# Mutating an antibody Fv against a bacterial 6-O-methylguanine DNA methyltransferase

The target methyltransferase: MEEGLYERIYEVIRQIPRGRVATYGQIAALVGPPCGGRTVGYALAALGRRLDGPPVPWQRVINAQGKVSTGPNQQRLLEEEGVVFDEAGRTDLQRFGWPGPDPAWAAAHGCGAPPPAEPPGAESPQLRLF

The starting Fv: VH: EVQLVQSGAEVKKPGESLKISCKGSGYTFTVYWIGWVRQMPGKGLEWMGMISPNSRTKYYSEKFKVQVTISADKSISTAYLQWSSLKASDTAMYYCARSSSKPRLGLAYWGQGTLVTVSS VL: DIVMTQTPLSLSVTPGQPASISCRSSQSVVFGYAPTFLHWYLQKPGQSPQLLIYEISKRASGVPDRFSGSGSGTDFTLKISRVEAEDVGVYYCMQDGHDPYTFGQGTKVEIK

Folding the sequences together gives this model.
């Protein structure tokens, strides 16, 4: 079960395009219960034990403040992709945030409901189109 | 050809300020982070911290966070390491090093070093 | 801070004989990232450090094939299949997967 959950987390993260970022909560919402943001963090930490498999663009997952969580290597990789950070190490989530996966892909993979903090009545929040 | 050329050796007294430089050439300066490494006499390498010349985001090893200031002036392709008040224990060789565009390459380019001697 | 521990700290080798240097990290190198975060440097006498091996096992440009790196988890090894006089110096392992970056203590390699 935990291994299957991690693989599902990785598959969602692989949909984040170069030059875009997603928060831990956004990924957790797409995967759906029992996945929370902390579980996404554990899944990313577990990547180091993987000796093979398709690459996971782990650098594209950042915290809700728009900051990297693993240090300068993550910021360097994102800057290389064209993501802009200010001197405090923050990026603009409105500008660089991932709107979500392709709708056909989201439907085929049963992507979950919007995050709990999603405003009621949002017609097409990027998370619902997943 | 990628080069990192550091400012010359310094002989200082305790309490004096100092700013040493690392000028990058042969590449687009703002694309690559610059790090600083200390080597005390007869000792190993110590990571001090690094800066993105583009964003000016800085990361310091905790040991050096209040000891030095790392900065960059992208208009002249130069990074700096600066002390407001030198101590005799700051006597060391200081290297700048450039990371690659792929962090997996580590510190691919190094300056020639700046020897700083602090004595009464 | 992650502690990188090298063994031995000093190594005296007959020319043409192999040498092996171990590096152990205080935390797993399973950083949740690609295995890109363990590198080896050589500092020859009187010179700046130079990148020797990056990403555990990849040789930097111009590095002879007698140098090889291996390892996983917390344990890493640099091997020199046949030590030559030009290989004299201090070897450092380094991690850049966690902030701050840290170096091992160094292993001084000398010719007998």
């Amino acid at each position: 079960m935990e291994e299957g959950l991690y693989e599902r987390i990785y598959e969602v993260i692989r949909q984040i395009p170069r030059g875009r970022v997603a928060t831990y909560g956004q990924i957790a919402a797409l995967v759906g219960p029992p996945c929370g943001g902390r579980t996404v963090g554990y899944a990313l930490a577990a990547l180091g034990r993987r000796l093979d498999g398709p690459p996971v663009p782990w650098q594209r997952v950042i915290n809700a403040q728009g900051k990297v969580s693993t240090g300068p290597n993550q910021q360097r990789l994102l800057e290389e992709e064209g993501v802009v950070f200010d001197e405090a190490g923050r990026t603009d989530l409105q500008r660089f945030g991932w709107p979500g996966p392709d709708p056909a892909w989201a439907a085929a993979h049963g992507c979950g409901a919007p995050p709990p903090a999603e405003p009621p009545g949002a017609e097409s929040p990027q998370l619902r189109l997943f | 050809e990628v080069q990192l050329v550091q400012s010359g050796a310094e002989v200082k007294k305790p309490g004096e300020s100092l700013k040493i430089s690392c000028k990058g050439s042969g590449y687009t300066f703002t694309v690559y982070w610059i790090g600083w490494v200390r080597q005390m006499p007869g000792k190993g390498l110590e990571w001090m911290g690094m800066i993105s010349p583009n964003s000016r985001t800085k990361y310091y090893s905790e040991k050096f966070k209040v000891q030095v200031t790392i900065s960059a002036d992208k208009s002249i392709s130069t990074a700096y390491l600066q002390w407001s008040s030198l101590k005799a224990s700051d006597t060391a060789m200081y290297y700048c090093a450039r990371s690659s565009s792929k962090p997996r390459l580590g510190l691919a380019y190094w300056g020639q070093g700046t020897l700083v001697t602090v004595s009464s | 801070d992650i502690v990188m521990t090298q063994t031995p700290l000093s190594l005296s080798v007959t020319p043409g004989q192999p040498a092996s240097i171990s590096c152990r990290s205080s935390q797993s190198v399973v950083f949740g990232y690609a295995p890109t975060f363990l590198h080896w440097y050589l500092q020859k006498p009187g010179q700046s450090p130079q990148l020797l091996i990056y990403e555990i096992s990849k040789r930097a440009s111009g590095v002879p094939d007698r140098f090889s790196g291996s390892g996983s988890g917390t344990d890493f090894t640099l091997k020199i299949s046949r030590v030559e006089a030009e290989d004299v110096g201090v070897y450092y392992c380094m991690q850049d997967g966690h902030d701050p970056y840290t170096f091992g203590q160094g292993t001084k390699v000398e010719i007998k």

The site centers on the target's helical stretch from Pro72 to Glu80 and a loop carrying Asp86 and Glu87. Antibody residues are prefixed H: (heavy) or L: (light) and numbered sequentially along each chain; target residues have no prefix. All structures and effects on binding here are computed, not measured. Each trial is compared with the baseline, the best design so far.

## H:Trp33Lys + H:Pro103Tyr

H:Trp33 lies against Pro72, Gln75 and Arg76 and hydrogen-bonds to Glu79, while H:Pro103 meets Leu77. What happens with lysine and tyrosine in their places?

The pair is expected to hurt greatly. No reliable binding pose emerges, perhaps because lysine cannot cover the helix as the broad ring does, though the tyrosine may share the blame.

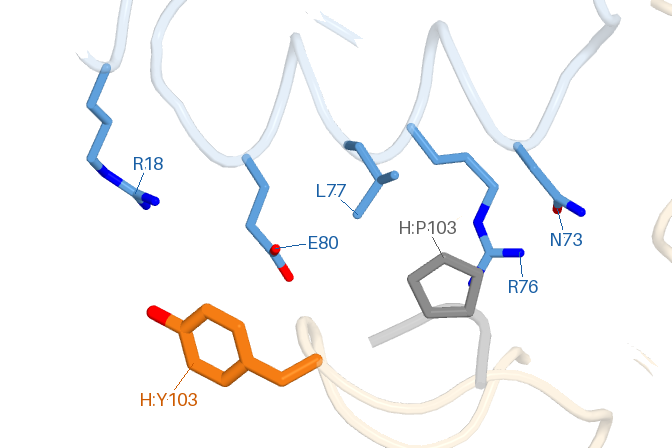
H:Pro103Tyr, overlaid on the baseline pose near Arg76, Leu77 and Glu80, with the old side chain gray, the new orange and target residues blue. In every panel, a dashed line is a polar contact in that particular model; only those that persist from model to model count as bonds in the text.

## H:Arg56Asn + H:Thr57Tyr

In CDR-H2, H:Arg56 forms a salt bridge with Glu87, and H:Thr57 hydrogen-bonds to Gln75 and the Asp86 backbone. How do asparagine and tyrosine compare?

They are expected to hurt badly, and the antibody's placement becomes uncertain. Lost charge pairing and crowding by tyrosine are both plausible causes.

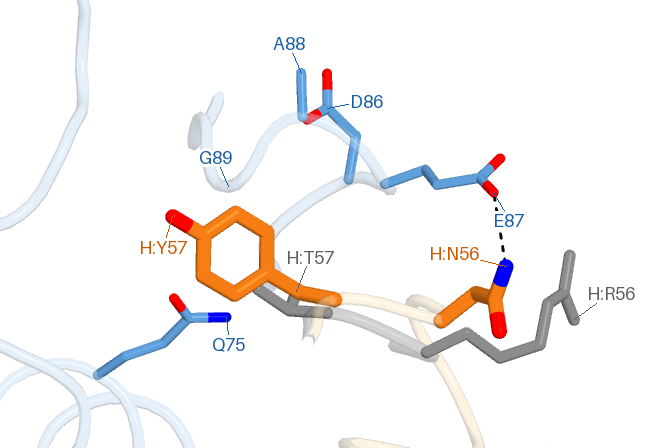
H:Arg56Asn + H:Thr57Tyr beside Gln75, Asp86 and Glu87.

## H:Lys102Pro + L:Phe37Trp

H:Lys102 only grazes Glu80, as L:Phe37 does Asn73. What do proline and tryptophan bring?

Together they are expected to help, and they enter the baseline. Proline rests against Glu80, tryptophan reaches Trp58, and CDR-H3 gains contacts with Arg76 and Asn73. A stiffer loop and a larger ring may fit this surface more closely.

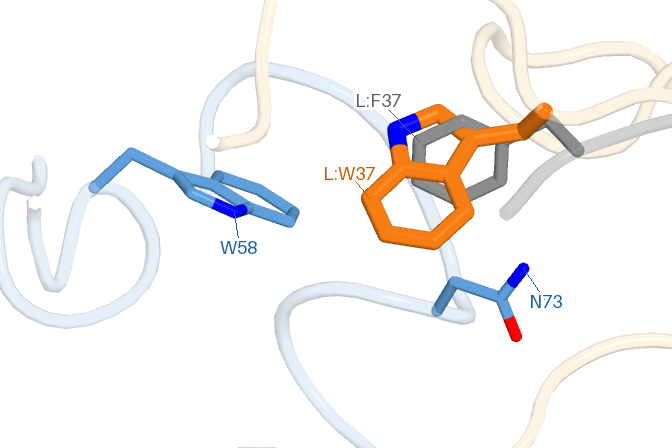
L:Phe37Trp with Trp58 and Asn73.

## H:Leu105Gly + L:Tyr101Trp

H:Leu105 touches Asn73, while L:Tyr101 sits against Pro72 and hydrogen-bonds to Asn73. What if the first shrinks to glycine and the second grows to tryptophan?

This exchange is expected to help and is carried forward. Tryptophan gives up the hydrogen bonds but covers Pro72 and Asn73, and L:Trp37 adds contact with Asn73 and Leu77. Removing leucine may make room for both rings.

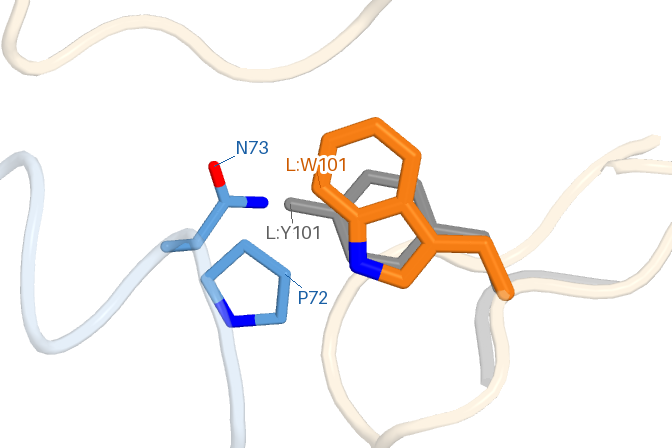
L:Tyr101Trp with Pro72 and Asn73.

## H:Ser55Arg + L:Gln27Tyr

H:Ser55 hydrogen-bonds to Glu79, and L:Gln27 skims Arg128 and Leu129. How do arginine and tyrosine fare?

They are expected to hurt. Tyrosine finds Phe130, but arginine loses the Glu79 bond, and the salt bridge from H:Lys58 to Glu87 disappears. Despite the nearby acids, arginine is probably too long here.

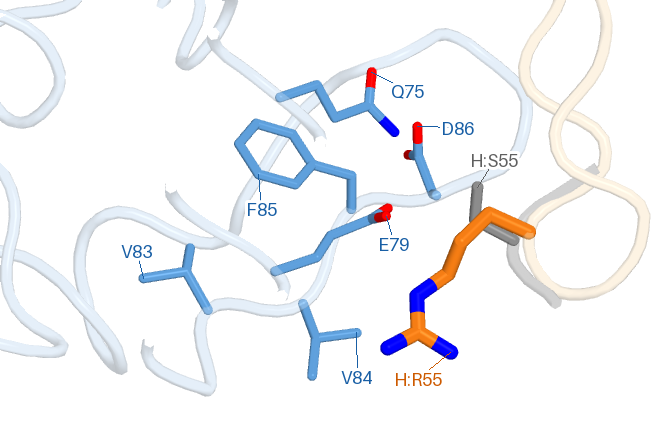
H:Ser55Arg near Gln75, Glu79 and Phe85.

## H:Ser101Tyr + L:Phe31Trp

H:Ser101 brushes Arg76, and L:Phe31 contacts Trp58 and Phe130. What follows from enlarging them to tyrosine and tryptophan?

The larger pair is expected to hurt. Tyrosine meets Glu80 and tryptophan trades Phe130 for Thr70, but hydrogen bonds from H:Ser55 to Glu79 and from H:Arg104 to Arg76 vanish. Other contacts form, so the cause is unclear.

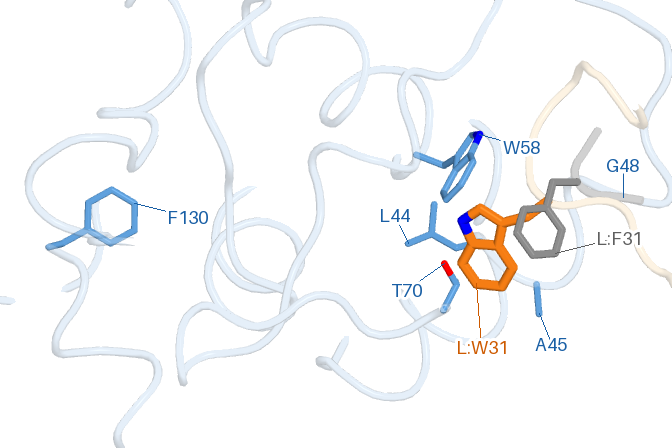
L:Phe31Trp among Trp58, Thr70 and Phe130.

## H:Arg56Gly + L:Val30Phe

H:Arg56 pairs with Glu87, while L:Val30 hardly reaches Gly48. What is the net effect of glycine and phenylalanine?

Little change is expected, and the baseline stays. Salt bridges to Glu87 go, while phenylalanine settles against Gly48 and H:Ser52 bonds to Glu79. The gains may offset the losses, or those bridges may matter little.

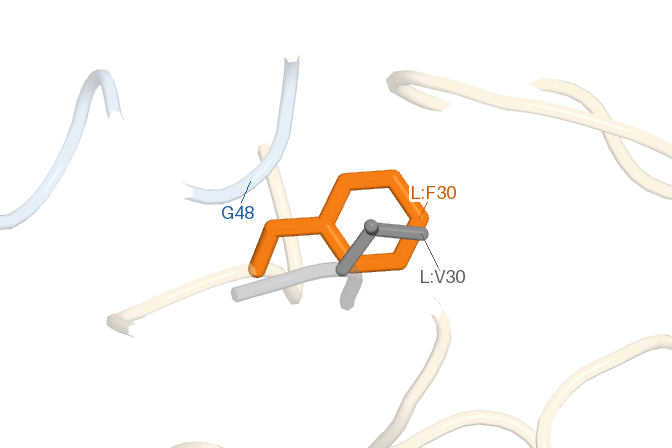
L:Val30Phe beside Gly48.

## H:Tyr59Ile + L:Ala34Leu

H:Tyr59 covers Gly71 and Pro72 and hydrogen-bonds to Gln75; L:Ala34 has no consistent contact. How do isoleucine and leucine perform?

These mutations are expected to hurt severely. Isoleucine keeps only Pro72, and leucine merely grazes Trp58. Tyrosine's ring and hydroxyl probably both serve this partly polar patch.

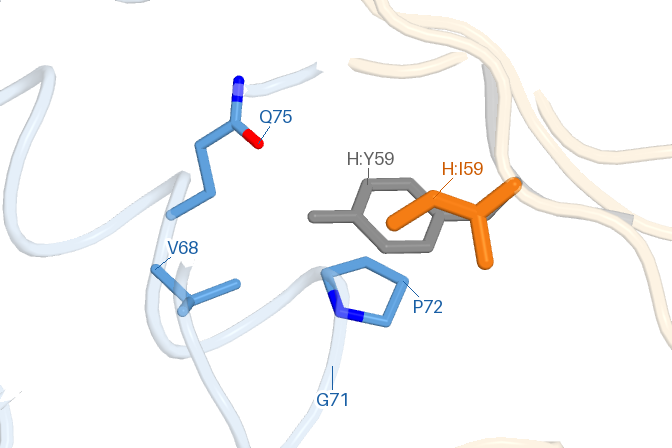
H:Tyr59Ile with Gly71, Pro72 and Gln75.

## H:Thr57Asn + L:Asp96His

H:Thr57 bonds to Gln75 and Asp86 and touches Gly89, while L:Asp96 holds Asn73 through both backbone and side chain. What do asparagine and histidine do here?

They are expected to hurt greatly. Asparagine keeps the Gln75 bond but switches to the Glu87 backbone, histidine retains only the backbone bond, and the pose shifts. Precise geometry seems to matter more than polarity alone.

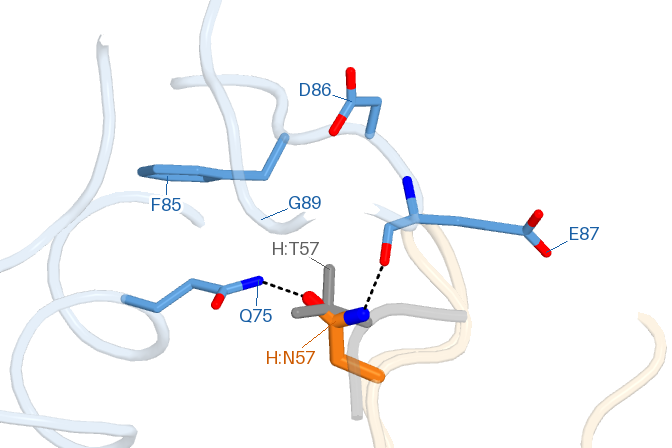
H:Thr57Asn near Gln75, Asp86 and Glu87.

## L:Gln27Tyr + L:Phe31Tyr

In CDR-L1, L:Gln27 lightly touches Arg128 and Leu129, and L:Phe31 meets Trp58 and Phe130. What if both become tyrosine?

Predicted binding is about the same, so neither is kept. L:Tyr27 picks up Phe130, L:Tyr31 contacts Trp58 and Thr70, and L:His98 loses some hold on Leu129 and Phe130. Contact appears simply redistributed.

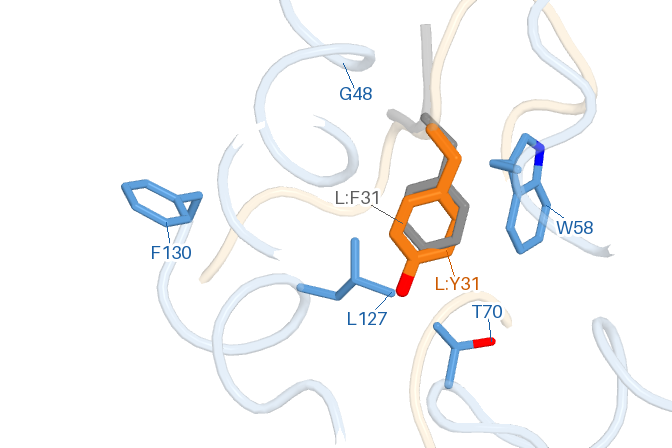
L:Phe31Tyr with Trp58, Thr70 and Phe130.

## L:Tyr33Arg + L:Asp96Ser

L:Tyr33 rests on Pro55, and L:Asp96 hydrogen-bonds to Asn73. Where do arginine and serine leave the design?

The combination is expected to hurt badly. Arginine makes many contacts, including a salt bridge to Glu7, but sits near the positive Arg14 and Arg50. Serine loses the side-chain bond to Asn73, and heavy-chain bonds to Gln75 and Arg76 break. Repulsion and a disturbed core could both contribute.

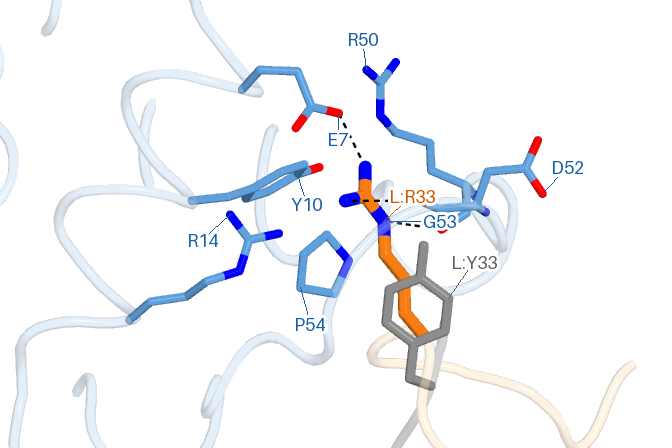
L:Tyr33Arg among Glu7, Arg14 and Arg50.

## H:Arg56Trp + H:Thr57Leu

H:Arg56 and H:Thr57 make polar contacts with Glu87, Gln75 and Asp86. What comes of hydrophobic tryptophan and leucine?

This swap is expected to hurt severely, leaving no dependable pose. Leucine cannot reproduce threonine's hydroxyl bonds, which may be part of the reason.

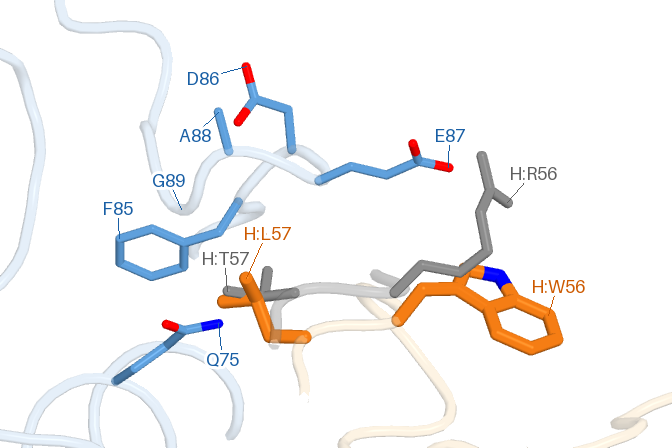
H:Arg56Trp + H:Thr57Leu near Gln75, Asp86 and Glu87.

## H:Ser55Arg + H:Thr57Gln

H:Ser55 bonds to Glu79, and H:Thr57 to Gln75 and Asp86. How do the longer polar residues arginine and glutamine compare?

They are expected to hurt greatly, and the complex cannot be modelled with confidence. This corner probably needs short side chains.

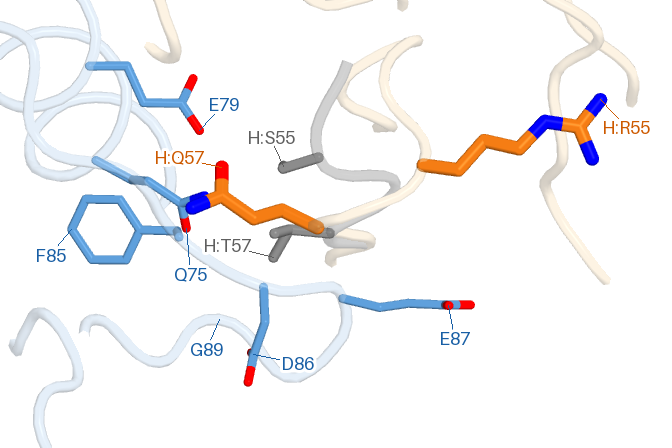
H:Ser55Arg + H:Thr57Gln, overlaid on the baseline pose near Gln75, Glu79 and Asp86.

## H:Ala108Glu + L:His98Gly

H:Ala108 has no stable target contact, while L:His98 lies along Arg128 to Phe130 and hydrogen-bonds to the backbone there. What results from glutamate and glycine?

The pair is expected to help and joins the baseline. Glutamate makes no lasting contact, and glycine only skims Thr70 to Pro72. Elsewhere, H:Trp33 and H:Ser52 gain contacts with Glu79, and H:Ser55 bonds to Gln75. Releasing the target's tail may let the heavy chain settle closer, but local contacts do not explain the gain.

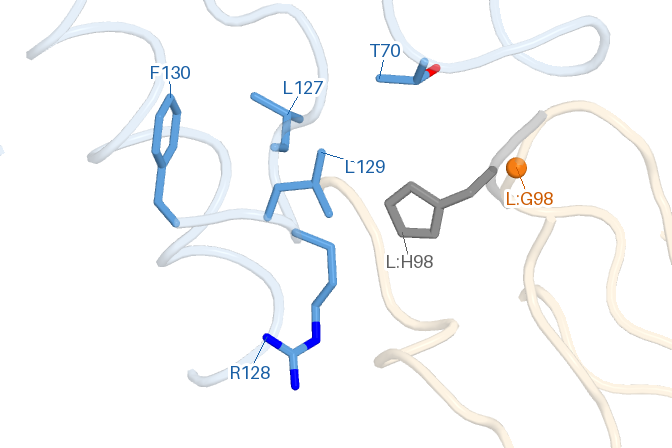
L:His98Gly with Thr70, Arg128, Leu129 and Phe130.

## What this target wants from a binder

The best design carries H:Lys102Pro + H:Leu105Gly + H:Ala108Glu + L:Phe37Trp + L:His98Gly + L:Tyr101Trp and is predicted to bind far better than the start.

Its sequence: VH: EVQLVQSGAEVKKPGESLKISCKGSGYTFTVYWIGWVRQMPGKGLEWMGMISPNSRTKYYSEKFKVQVTISADKSISTAYLQWSSLKASDTAMYYCARSSSPPRGGLEYWGQGTLVTVSS VL: DIVMTQTPLSLSVTPGQPASISCRSSQSVVFGYAPTWLHWYLQKPGQSPQLLIYEISKRASGVPDRFSGSGSGTDFTLKISRVEAEDVGVYYCMQDGGDPWTFGQGTKVEIK

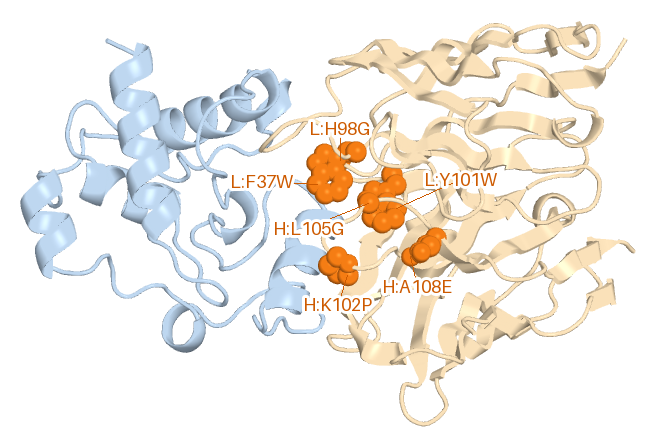
The final complex, with the target pale blue, the binder pale orange and mutated side chains as orange spheres.

The predictions favor aromatic cover around Pro72 and its helix, from H:Trp33, H:Tyr59, L:Trp101 and L:Trp37, which also reaches Trp58. They favor short hydroxyl side chains at H:Ser52, H:Ser55 and H:Thr57 for bonding to Gln75 and Glu79, and L:Asp96 for Asn73. In CDR-H3, H:Pro102 meets Glu80 while the backbone holds Arg76; H:Gly105 and L:Gly98 may supply room.

They disfavor replacing H:Thr57 or L:Asp96, removing the rings of H:Trp33 or H:Tyr59, and putting arginine in place of H:Ser55 or L:Tyr33. Because mutations come in pairs, each single-position preference is an inference. Overall, extra contacts at the rim are not expected to repay a disturbed hydrogen-bond network at the center.